# Antibody replacements at the interface with a TusA family sulfurtransferase

The target was a TusA family sulfurtransferase from Thiohalophilus sp.: MSDTNKVIDARDTFCPGPLMELITHMKQAEVGETLELLSTDEGSGNDVPEWVNKVGHELVSSEKIDGVWHIFIRKMK

The starting binder was an antibody Fv: VH: EVQLVESGGGLVQPGGSLRLSCAASGFTLSKYAFSWVRQAPGKGLEWVSVITPDGRTTYADSVKGRFTISRHNSKNTLYLQMNSLRAEDTAVYYCARDPPFDPVWGQGTTVTVSS VL: DIVMTQSPSFLSASVGDRVTITCRASQGIDLFLAWYQQKPGKAPKLLIYAADFLQSGVPSRFSGSGSGTEFTLTISSLQPEDFATYYCQQFNKWLRYTFGQGTKLEIK

This is the structural model for those sequences.
């Protein structure tokens, strides 16, 4: 059982860096695993949800807190 | 339906200037990164410039200092200002939304630089 | 700039053949590579992004692999409509997105 959230710290990187870090980690993750992406790039609020929906993973939540995007994604396949 | 439509190409003398436009419809242009890509007759694709959602820009060495990428958010339009044009700038110019998102490419606009 | 070198530059093959095109980067680019197909008079069409993700609507006979500096595009069973020129493009963190020189594929 793998329910531990892994954190991908992509702060201080810029488009397309945060999404590419997510893609890389998603390839290594197990189905059912939840990943948290941290990004200071404004574009991540659009880019990450759009990609997650395109490929069929679950967007658990997406919030911007004090200039940092906190995006939780669950691998579905 | 999402689209990109380029315009502003034409025939120009060496040393001249042109401004290319790329009008976006069906999506908000300022939320994505966009590239200008060119293709000289019979040649391969050459990346020219990119602009990011936060306004960062970079240029291929072959055009740096001569070309300027920009956008006008309220017009939902991307531009490429081309100055000091040379014969080797002759190409079809495409604007493109960069991956990993669903691709959107224009049909291209032709620039011919000739005496 | 990161130089992308494609191999071969020209390829002639028969319908049904397995075709492999290679793209080599002069520096490591992790997984940040896309493959495009371009037919005469048309804008390029994205086939593969992030090295091995098949773009929506692209036939499953296309696949990508590789990481770091060496990448391949494979067509498992060549079809007549696959006549085209193929390009790789890298997307490095310095926002300079260079292309390979292209591979022209001719169908016998």
């Amino acid at each position: 059982m793998s329910d531990t959230n892994k954190v991908i710290d992509a702060r201080d990187t810029f488009c397309p860096g945060p999404l590419m870090e997510l893609i890389t980690h998603m390839k290594q993750a197990e189905v059912g695993e939840t990943l948290e992406l941290l990004s200071t790039d404004e574009g991540s609020g659009n880019d990450v949800p759009e990609w997650v929906n395109k490929v069929g993973h679950e967007l658990v939540s997406s919030e911007k807190i004090d200039g940092v995007w906190h995006i939780f994604i669950r691998k579905m396949k | 339906e999402v689209q990109l439509v380029e315009s502003g190409g034409g025939l120009v003398q060496p040393g001249g200037s042109l401004r290319l436009s790329c009008a976006a419809s069906g999506f908000t242009l300022s939320k994505y990164a966009f590239s200008w890509v060119r293709q000289a007759p019979g040649k391969g694709l050459e990346w020219v410039s990119v602009i990011t959602p936060d306004g960062r820009t970079t240029y291929a060495d072959s055009v740096k200092g001569r070309f300027t990428i920009s956008r006008h958010n309220s017009k939902n339009t991307l531009y490429l200002q081309m100055n000091s044009l040379r014969a080797e700038d002759t190409a079809v110019y495409y604007c493109a939304r960069d991956p990993p998102f669903d691709p959107v490419w224009g049909q291209g606009t032709t620039v011919t630089v000739s005496s | 700039d990161i130089v992308m070198t494609q191999s071969p530059s020209f390829l002639s093959a028969s319908v049904g053949d397995r075709v492999t095109i290679t793209c080599r980067a002069s520096q490591g680019i992790d997984l940040f590579l896309a493959w495009y197909q371009q037919k005469p008079g048309k804008a390029p069409k994205l086939l593969i992004y992030a090295a091995d993700f098949l773009q929506s609507g692209v036939p499953s006979r296309f696949s990508g692999s590789g990481s770091g500096t060496e990448f391949t595009l494979t067509i498992s069973s060549l079809q007549p409509e696959d006549f085209a020129t193929y390009y790789c493009q890298q997307f490095n963190k310095w926002l300079r997105y260079t292309f390979g020189q292209g591979t022209k594929l001719e169908i016998k």

Binder residues are labelled HC (heavy chain) or LC (light chain) and numbered sequentially along each chain; unlabelled residues belong to the target. The site combined a largely hydrophobic helical surface (Leu19, Met20, Ile23, Trp51), polar helix residues (Lys27, Asn46, Asp47, Glu50, Lys54) and loops bearing Phe14, Cys15 and Asp41. All structures and effects came from comparing computed models, not from measurement. The starting design served as the first lead.

## The helical surface

In trial 1, LC Ala50 to Val left predicted binding unchanged. Alanine had contacted Ile23 and formed a backbone hydrogen bond to Lys27. Valine kept Ile23 and reached Met20 but lacked that bond, suggesting an even trade. Alanine was retained.

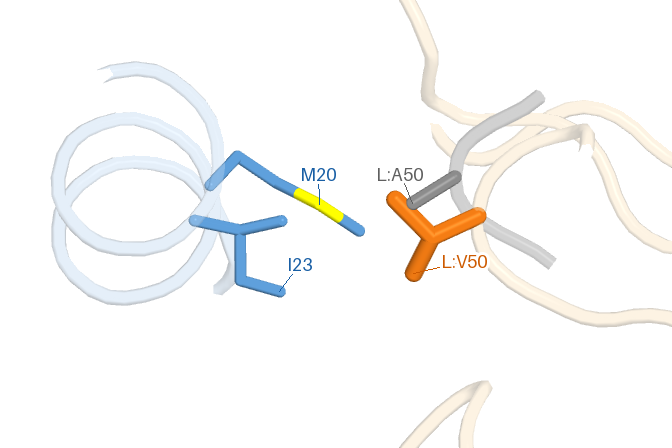
LC Ala50 to Val beside Met20 and Ile23, with the old side chain gray, the new one orange and target residues blue. These views use one predicted model apiece and draw its polar contacts as dashes; the text counts only contacts that most of the models share.

The trial 2 variant, HC Phe101 to Asn with LC Phe53 to Tyr, had a predicted affinity similar to the current lead's. HC Phe101 had lain against Leu19, Asp47 and Glu50; asparagine gave up Leu19, kept Asp47 and hydrogen-bonded to Glu50. LC Tyr53 preserved the contacts with Ile23, Lys27 and Trp51. Neither replacement was kept.

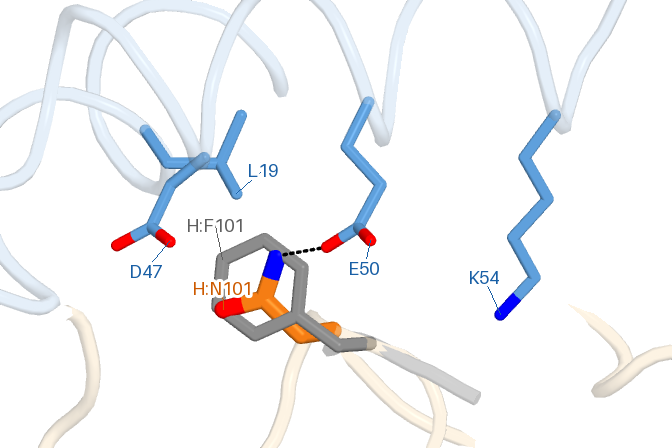
HC Phe101 to Asn near Leu19, Asp47, Glu50 and Lys54.

With LC Phe32 to Tyr in trial 3, modelled engagement of the target intensified. Both rings rested on Met20, and the added hydroxyl showed no hydrogen bond to the target. LC Phe91 gained Met20, HC Phe101 exchanged Leu19 for Cys15, and HC Lys31 lost Asn46, so the benefit may have been indirect. This variant became the current lead.

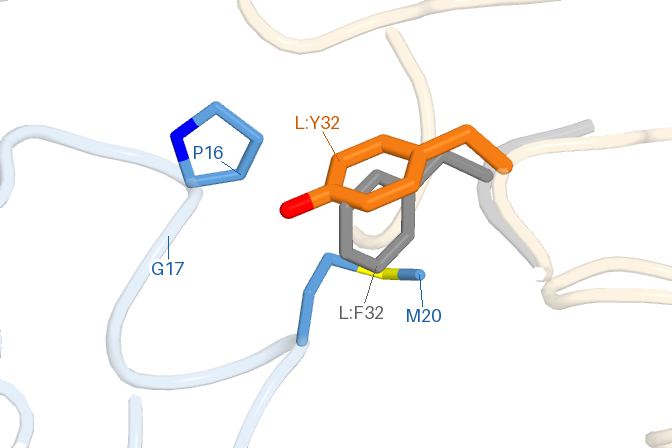
LC Phe32 to Tyr beside Pro16, Gly17 and Met20.

## The margins of the site

Trial 4 examined HC Arg56 to Thr, which was predicted to reduce binding and was discarded. Threonine sat more firmly against Phe14, which arginine had only grazed. However, HC Pro53 and HC Phe101 lost Cys15, and HC Asp102 no longer packed against Lys54. These losses may have outweighed new contacts at Gly17, Glu50 and Trp51.

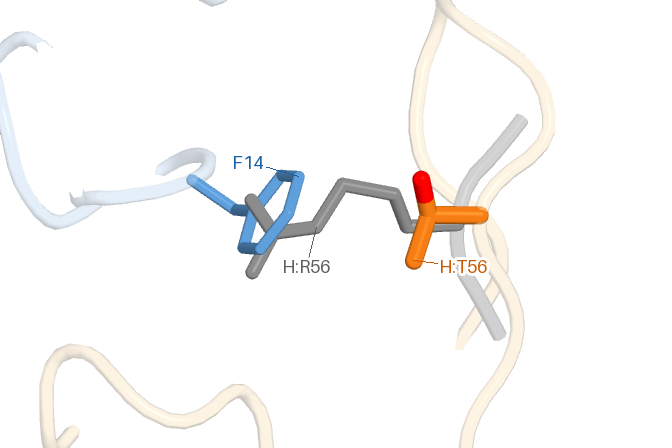
HC Arg56 to Thr at Phe14, with the old binder overlaid on the new pose.

Introduced in trial 5, LC Gln55 to Leu conserved the predicted affinity. Glutamine had hydrogen-bonded to Lys54, whereas leucine made no lasting contact, and nearby LC Phe53 moved from Ile23 and Lys27 to Val55. The hydrogen bond appeared dispensable, but glutamine stayed.

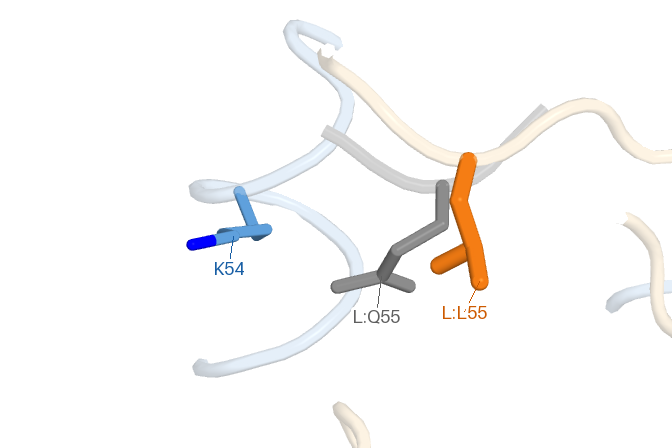
LC Gln55 to Leu near Lys54.

HC Lys31 to Ile, in trial 6, was a neutral change for predicted binding. Lysine had only brushed Asn46 and Asp47; isoleucine settled against Asn46, and HC Phe101 regained Leu19. A hydrophobic group probably had little to gain on this polar patch, and it was not adopted.

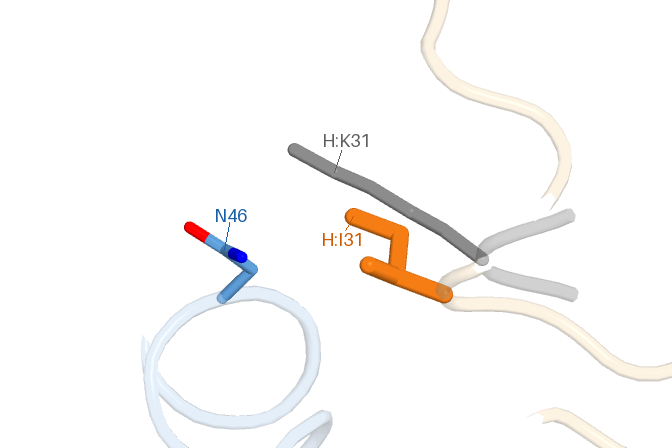
HC Lys31 to Ile beside Asn46.

In trial 7, LC Phe91 to Pro left computed binding about level with the current lead, which stood. Proline contacted Pro16 in place of Met20, and the binder shifted on the target. Contacts formed at Leu19, Glu42 and Asn46 while others lapsed at Cys15 and Lys54, apparently balancing out.

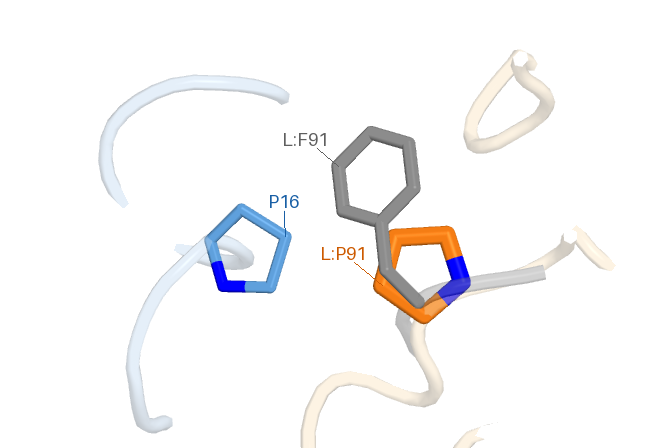
LC Phe91 to Pro at Pro16, with the old binder overlaid on the new pose.

## The CDR-H2 and CDR-L2 flanks

The trial 8 variant, HC Pro53 to Ile, had lower predicted affinity and was dropped. Proline had rested on Cys15, whereas isoleucine met Gly43. Added contacts elsewhere with Pro16, Leu19 and Met20 did not compensate. A bulky hydrophobic group may have fitted poorly beside the acidic Asp41 and Glu42.

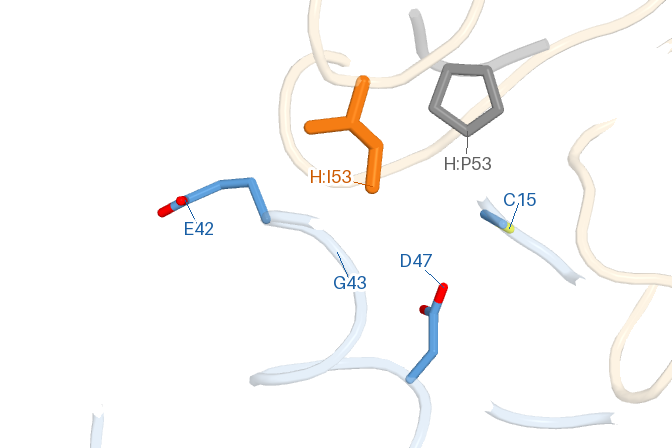
HC Pro53 to Ile among Cys15, Glu42, Gly43 and Asp47.

Modelled engagement waned with LC Gln55 to Lys in trial 9, and glutamine was again retained. The hydrogen bond to Lys54 disappeared and the binder shifted, losing contacts at Cys15 and Asp47, although LC Tyr32 gained a hydrogen bond to Glu21. Since leucine had removed the Lys54 bond without penalty, repulsion between the two lysines was the likelier cause.

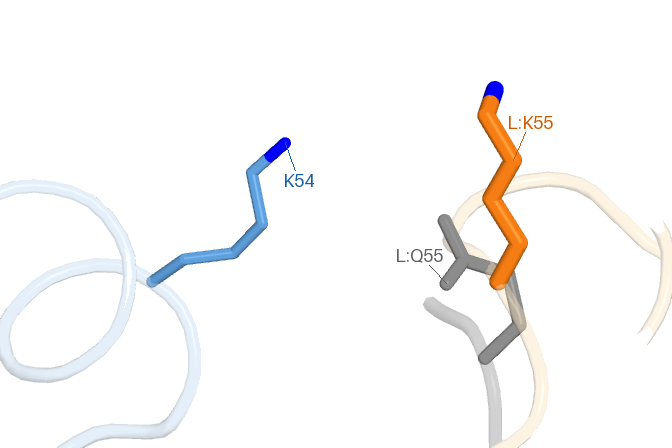
LC Gln55 to Lys near Lys54.

Trial 10 tested LC Asp52 to Ala, which was predicted to reduce binding. Aspartate had formed a salt bridge with Lys27, while alanine made no stable contact. The hydrogen bond from HC Tyr32 to Glu50 and packing at Thr24 and Lys54 also lapsed. The charge pair probably helped position the binder, and aspartate was kept.

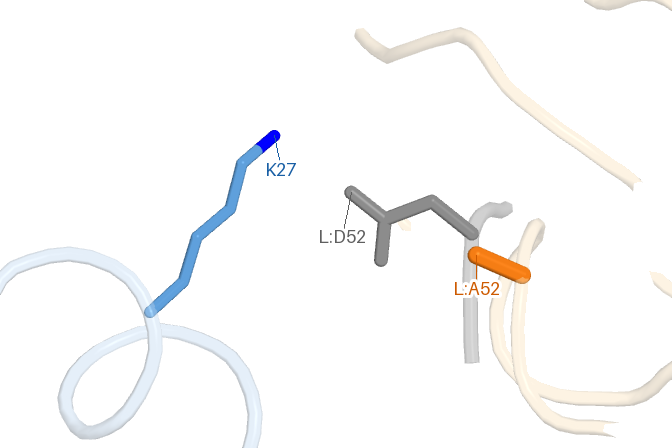
LC Asp52 to Ala near Lys27.

In trial 11, HC Pro53 to Asn gave a predicted affinity that was conserved. Asparagine contacted Cys15 as proline had, while HC Lys31 regained Asn46 and HC Phe101 regained Leu19. A compact polar residue thus seemed acceptable here, though it did not displace the current lead.

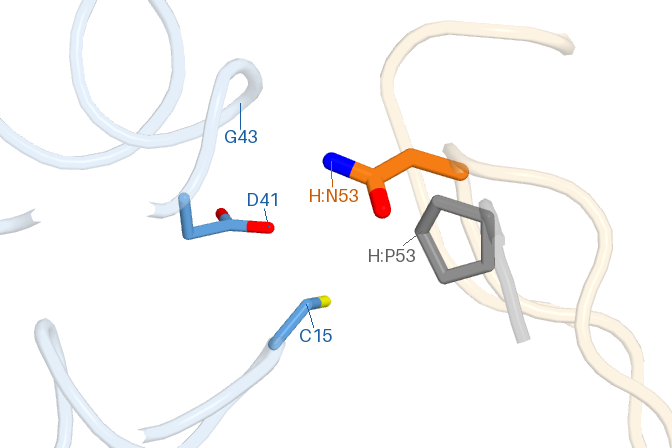
HC Pro53 to Asn among Cys15, Asp41 and Gly43.

HC Pro53 to Leu, in trial 12, was a setback for predicted binding and was rejected. Leucine lay against Glu42 and Gly43 instead of Cys15. HC Phe101 also left Cys15, gaining Leu19, Trp51 and a backbone hydrogen bond to Lys54, while HC Asp102 lost its packing on Lys54. As with isoleucine, hydrophobic bulk appeared ill-suited to this acidic edge.

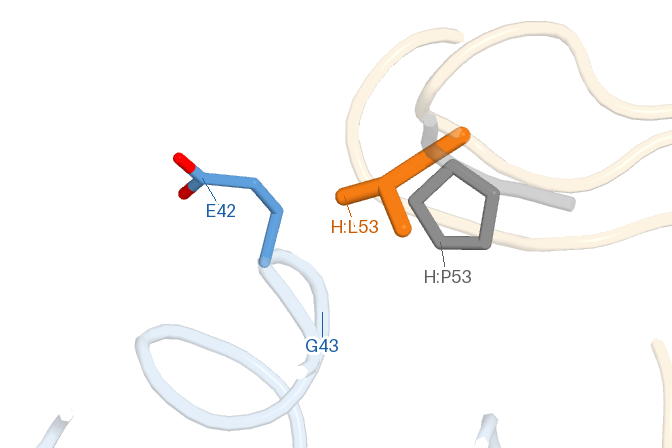
HC Pro53 to Leu at Glu42 and Gly43, with the old binder overlaid on the new pose.

Trial 13 combined HC Asp54 to Tyr with LC Phe91 to Leu, and predicted binding weakened. Tyrosine packed against Phe14, which aspartate had scarcely reached, but leucine lost Met20 and found no other partner. The hydrogen bond from HC Tyr32 to Glu50 also disappeared. The decline could not be assigned to either replacement, and both were dropped.

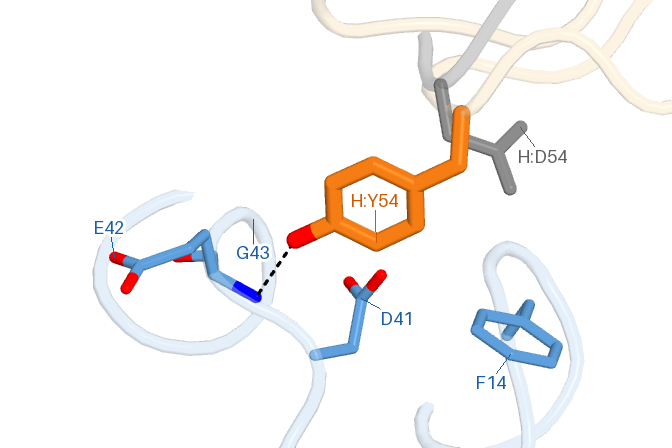
HC Asp54 to Tyr near Phe14, Asp41, Glu42 and Gly43.

## The surface around Pro16 and Met20

The trial 14 variant, LC Phe91 to Gln with LC Asn92 to Gly, had higher predicted affinity and became the current lead. Glutamine kept the Met20 contact, and glycine lightly approached Cys15 and Pro16, where asparagine had made no stable contact. HC Lys31 and HC Tyr32 gained Asn46, HC Pro53 moved from Cys15 to Gly43, and HC Phe101 lost Cys15 and Asp47. Together, the slimmer residues may have let the binder seat better.

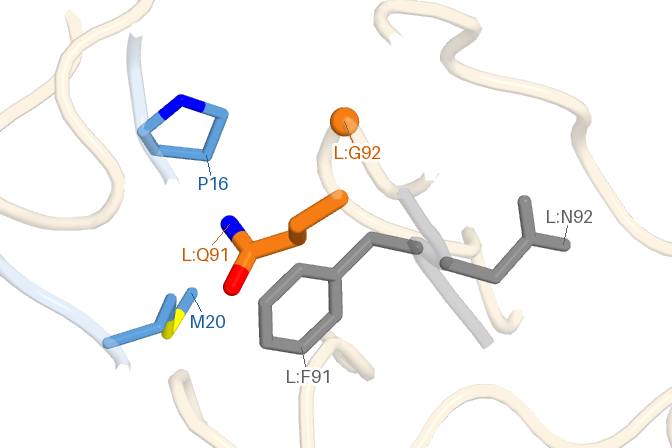
LC Phe91 to Gln and LC Asn92 to Gly beside Pro16 and Met20.

With HC Arg56 to Asn and LC Leu31 to Tyr in trial 15, modelled engagement persisted unchanged. Asparagine reached Phe14 only marginally, where arginine had now been well seated, and tyrosine kept Thr24 but lost Met20. Packing also lapsed at Ile23 and Lys54. The contacts did not explain why these losses were tolerated, and neither replacement was kept.

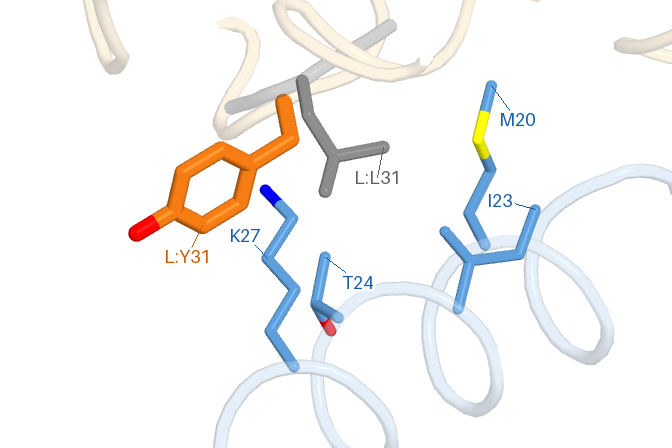
LC Leu31 to Tyr near Met20, Ile23, Thr24 and Lys27.

Trial 16 examined HC Pro100 to Val, which was predicted to enhance binding. Both residues contacted Pro16, Leu19 and Met20. HC Phe101 gained a backbone hydrogen bond to Lys54, and HC Asp102 lost its packing there while keeping a salt bridge. Valine may have filled the hydrophobic patch better or relaxed the loop by removing proline's ring constraint. It was carried into the current lead.

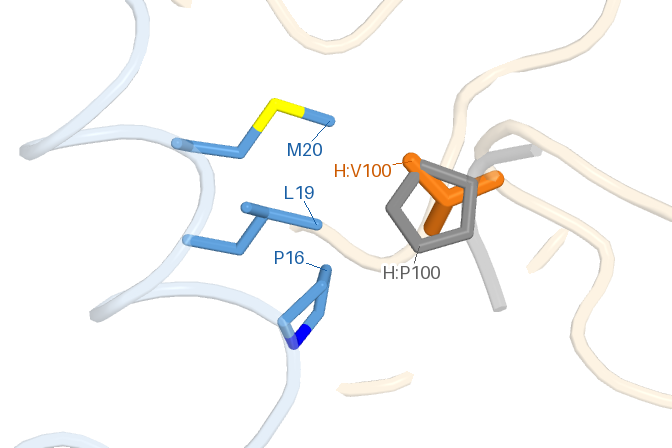
HC Pro100 to Val against Pro16, Leu19 and Met20.

Introduced in trial 17, LC Gln91 to Leu compromised the predicted affinity, so glutamine remained. Leucine contacted Pro16 instead of Met20; LC Leu31 also lost Met20, and HC Pro53 lost Gly43, while contacts formed at Gly17 and Asp47. Proline had earlier made the same switch to Pro16 without penalty, so leucine's branched shape may have been the difficulty.

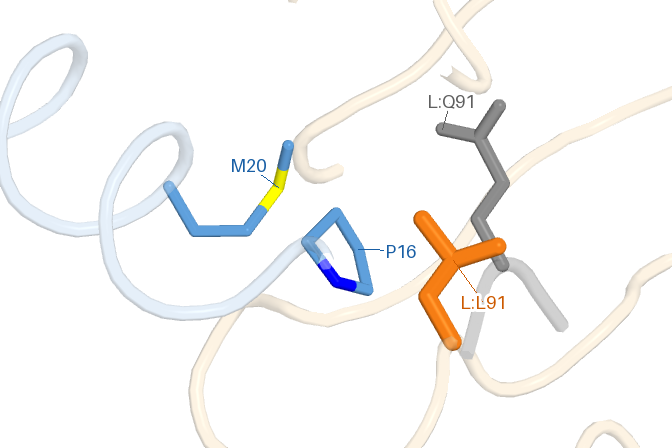
LC Gln91 to Leu beside Pro16 and Met20.

## The assembled interface

The best design came from trial 16 and carried HC Val100, LC Tyr32, LC Gln91 and LC Gly92. Its predicted binding was far better than that of the starting design, and its interface was modelled with confidence.

Final sequence: VH: EVQLVESGGGLVQPGGSLRLSCAASGFTLSKYAFSWVRQAPGKGLEWVSVITPDGRTTYADSVKGRFTISRHNSKNTLYLQMNSLRAEDTAVYYCARDPVFDPVWGQGTTVTVSS VL: DIVMTQSPSFLSASVGDRVTITCRASQGIDLYLAWYQQKPGKAPKLLIYAADFLQSGVPSRFSGSGSGTEFTLTISSLQPEDFATYYCQQQGKWLRYTFGQGTKLEIK

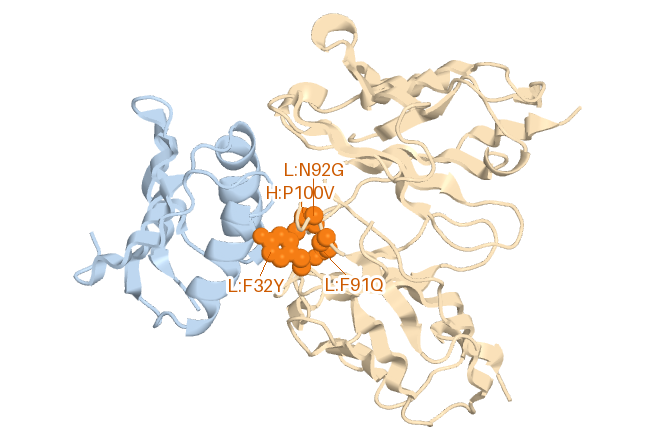
The final complex, with the target pale blue, the binder pale orange and side chains differing from the start shown as orange spheres.

## What the predictions favored

The predictions favored close coverage of Pro16, Leu19 and Met20, with a small branched hydrophobic residue at HC 100 and tyrosine at LC 32. Glutamine at LC 91 with glycine at LC 92 was preferred, although glycine's own contribution was never isolated. The aromatic LC Tyr49 and LC Phe53 covered Ile23 and Trp51, and HC Phe101 spanned Leu19, Glu50, Trp51 and Lys54.

Around this core, the models favored an acidic residue at LC 52 opposite Lys27. The best design also retained the salt bridge from HC Asp102 to Lys54 and the hydrogen bond from HC Tyr32 to Glu50, though neither residue was varied. HC 53 suited a compact residue such as proline or asparagine, and LC 55 an uncharged one.

The predictions argued against isoleucine or leucine at HC 53, lysine at LC 55, alanine at LC 52, threonine at HC 56 and leucine at LC 91. Extra hydrophobic contact at Phe14 or Asn46 brought no predicted gain in the variants tested.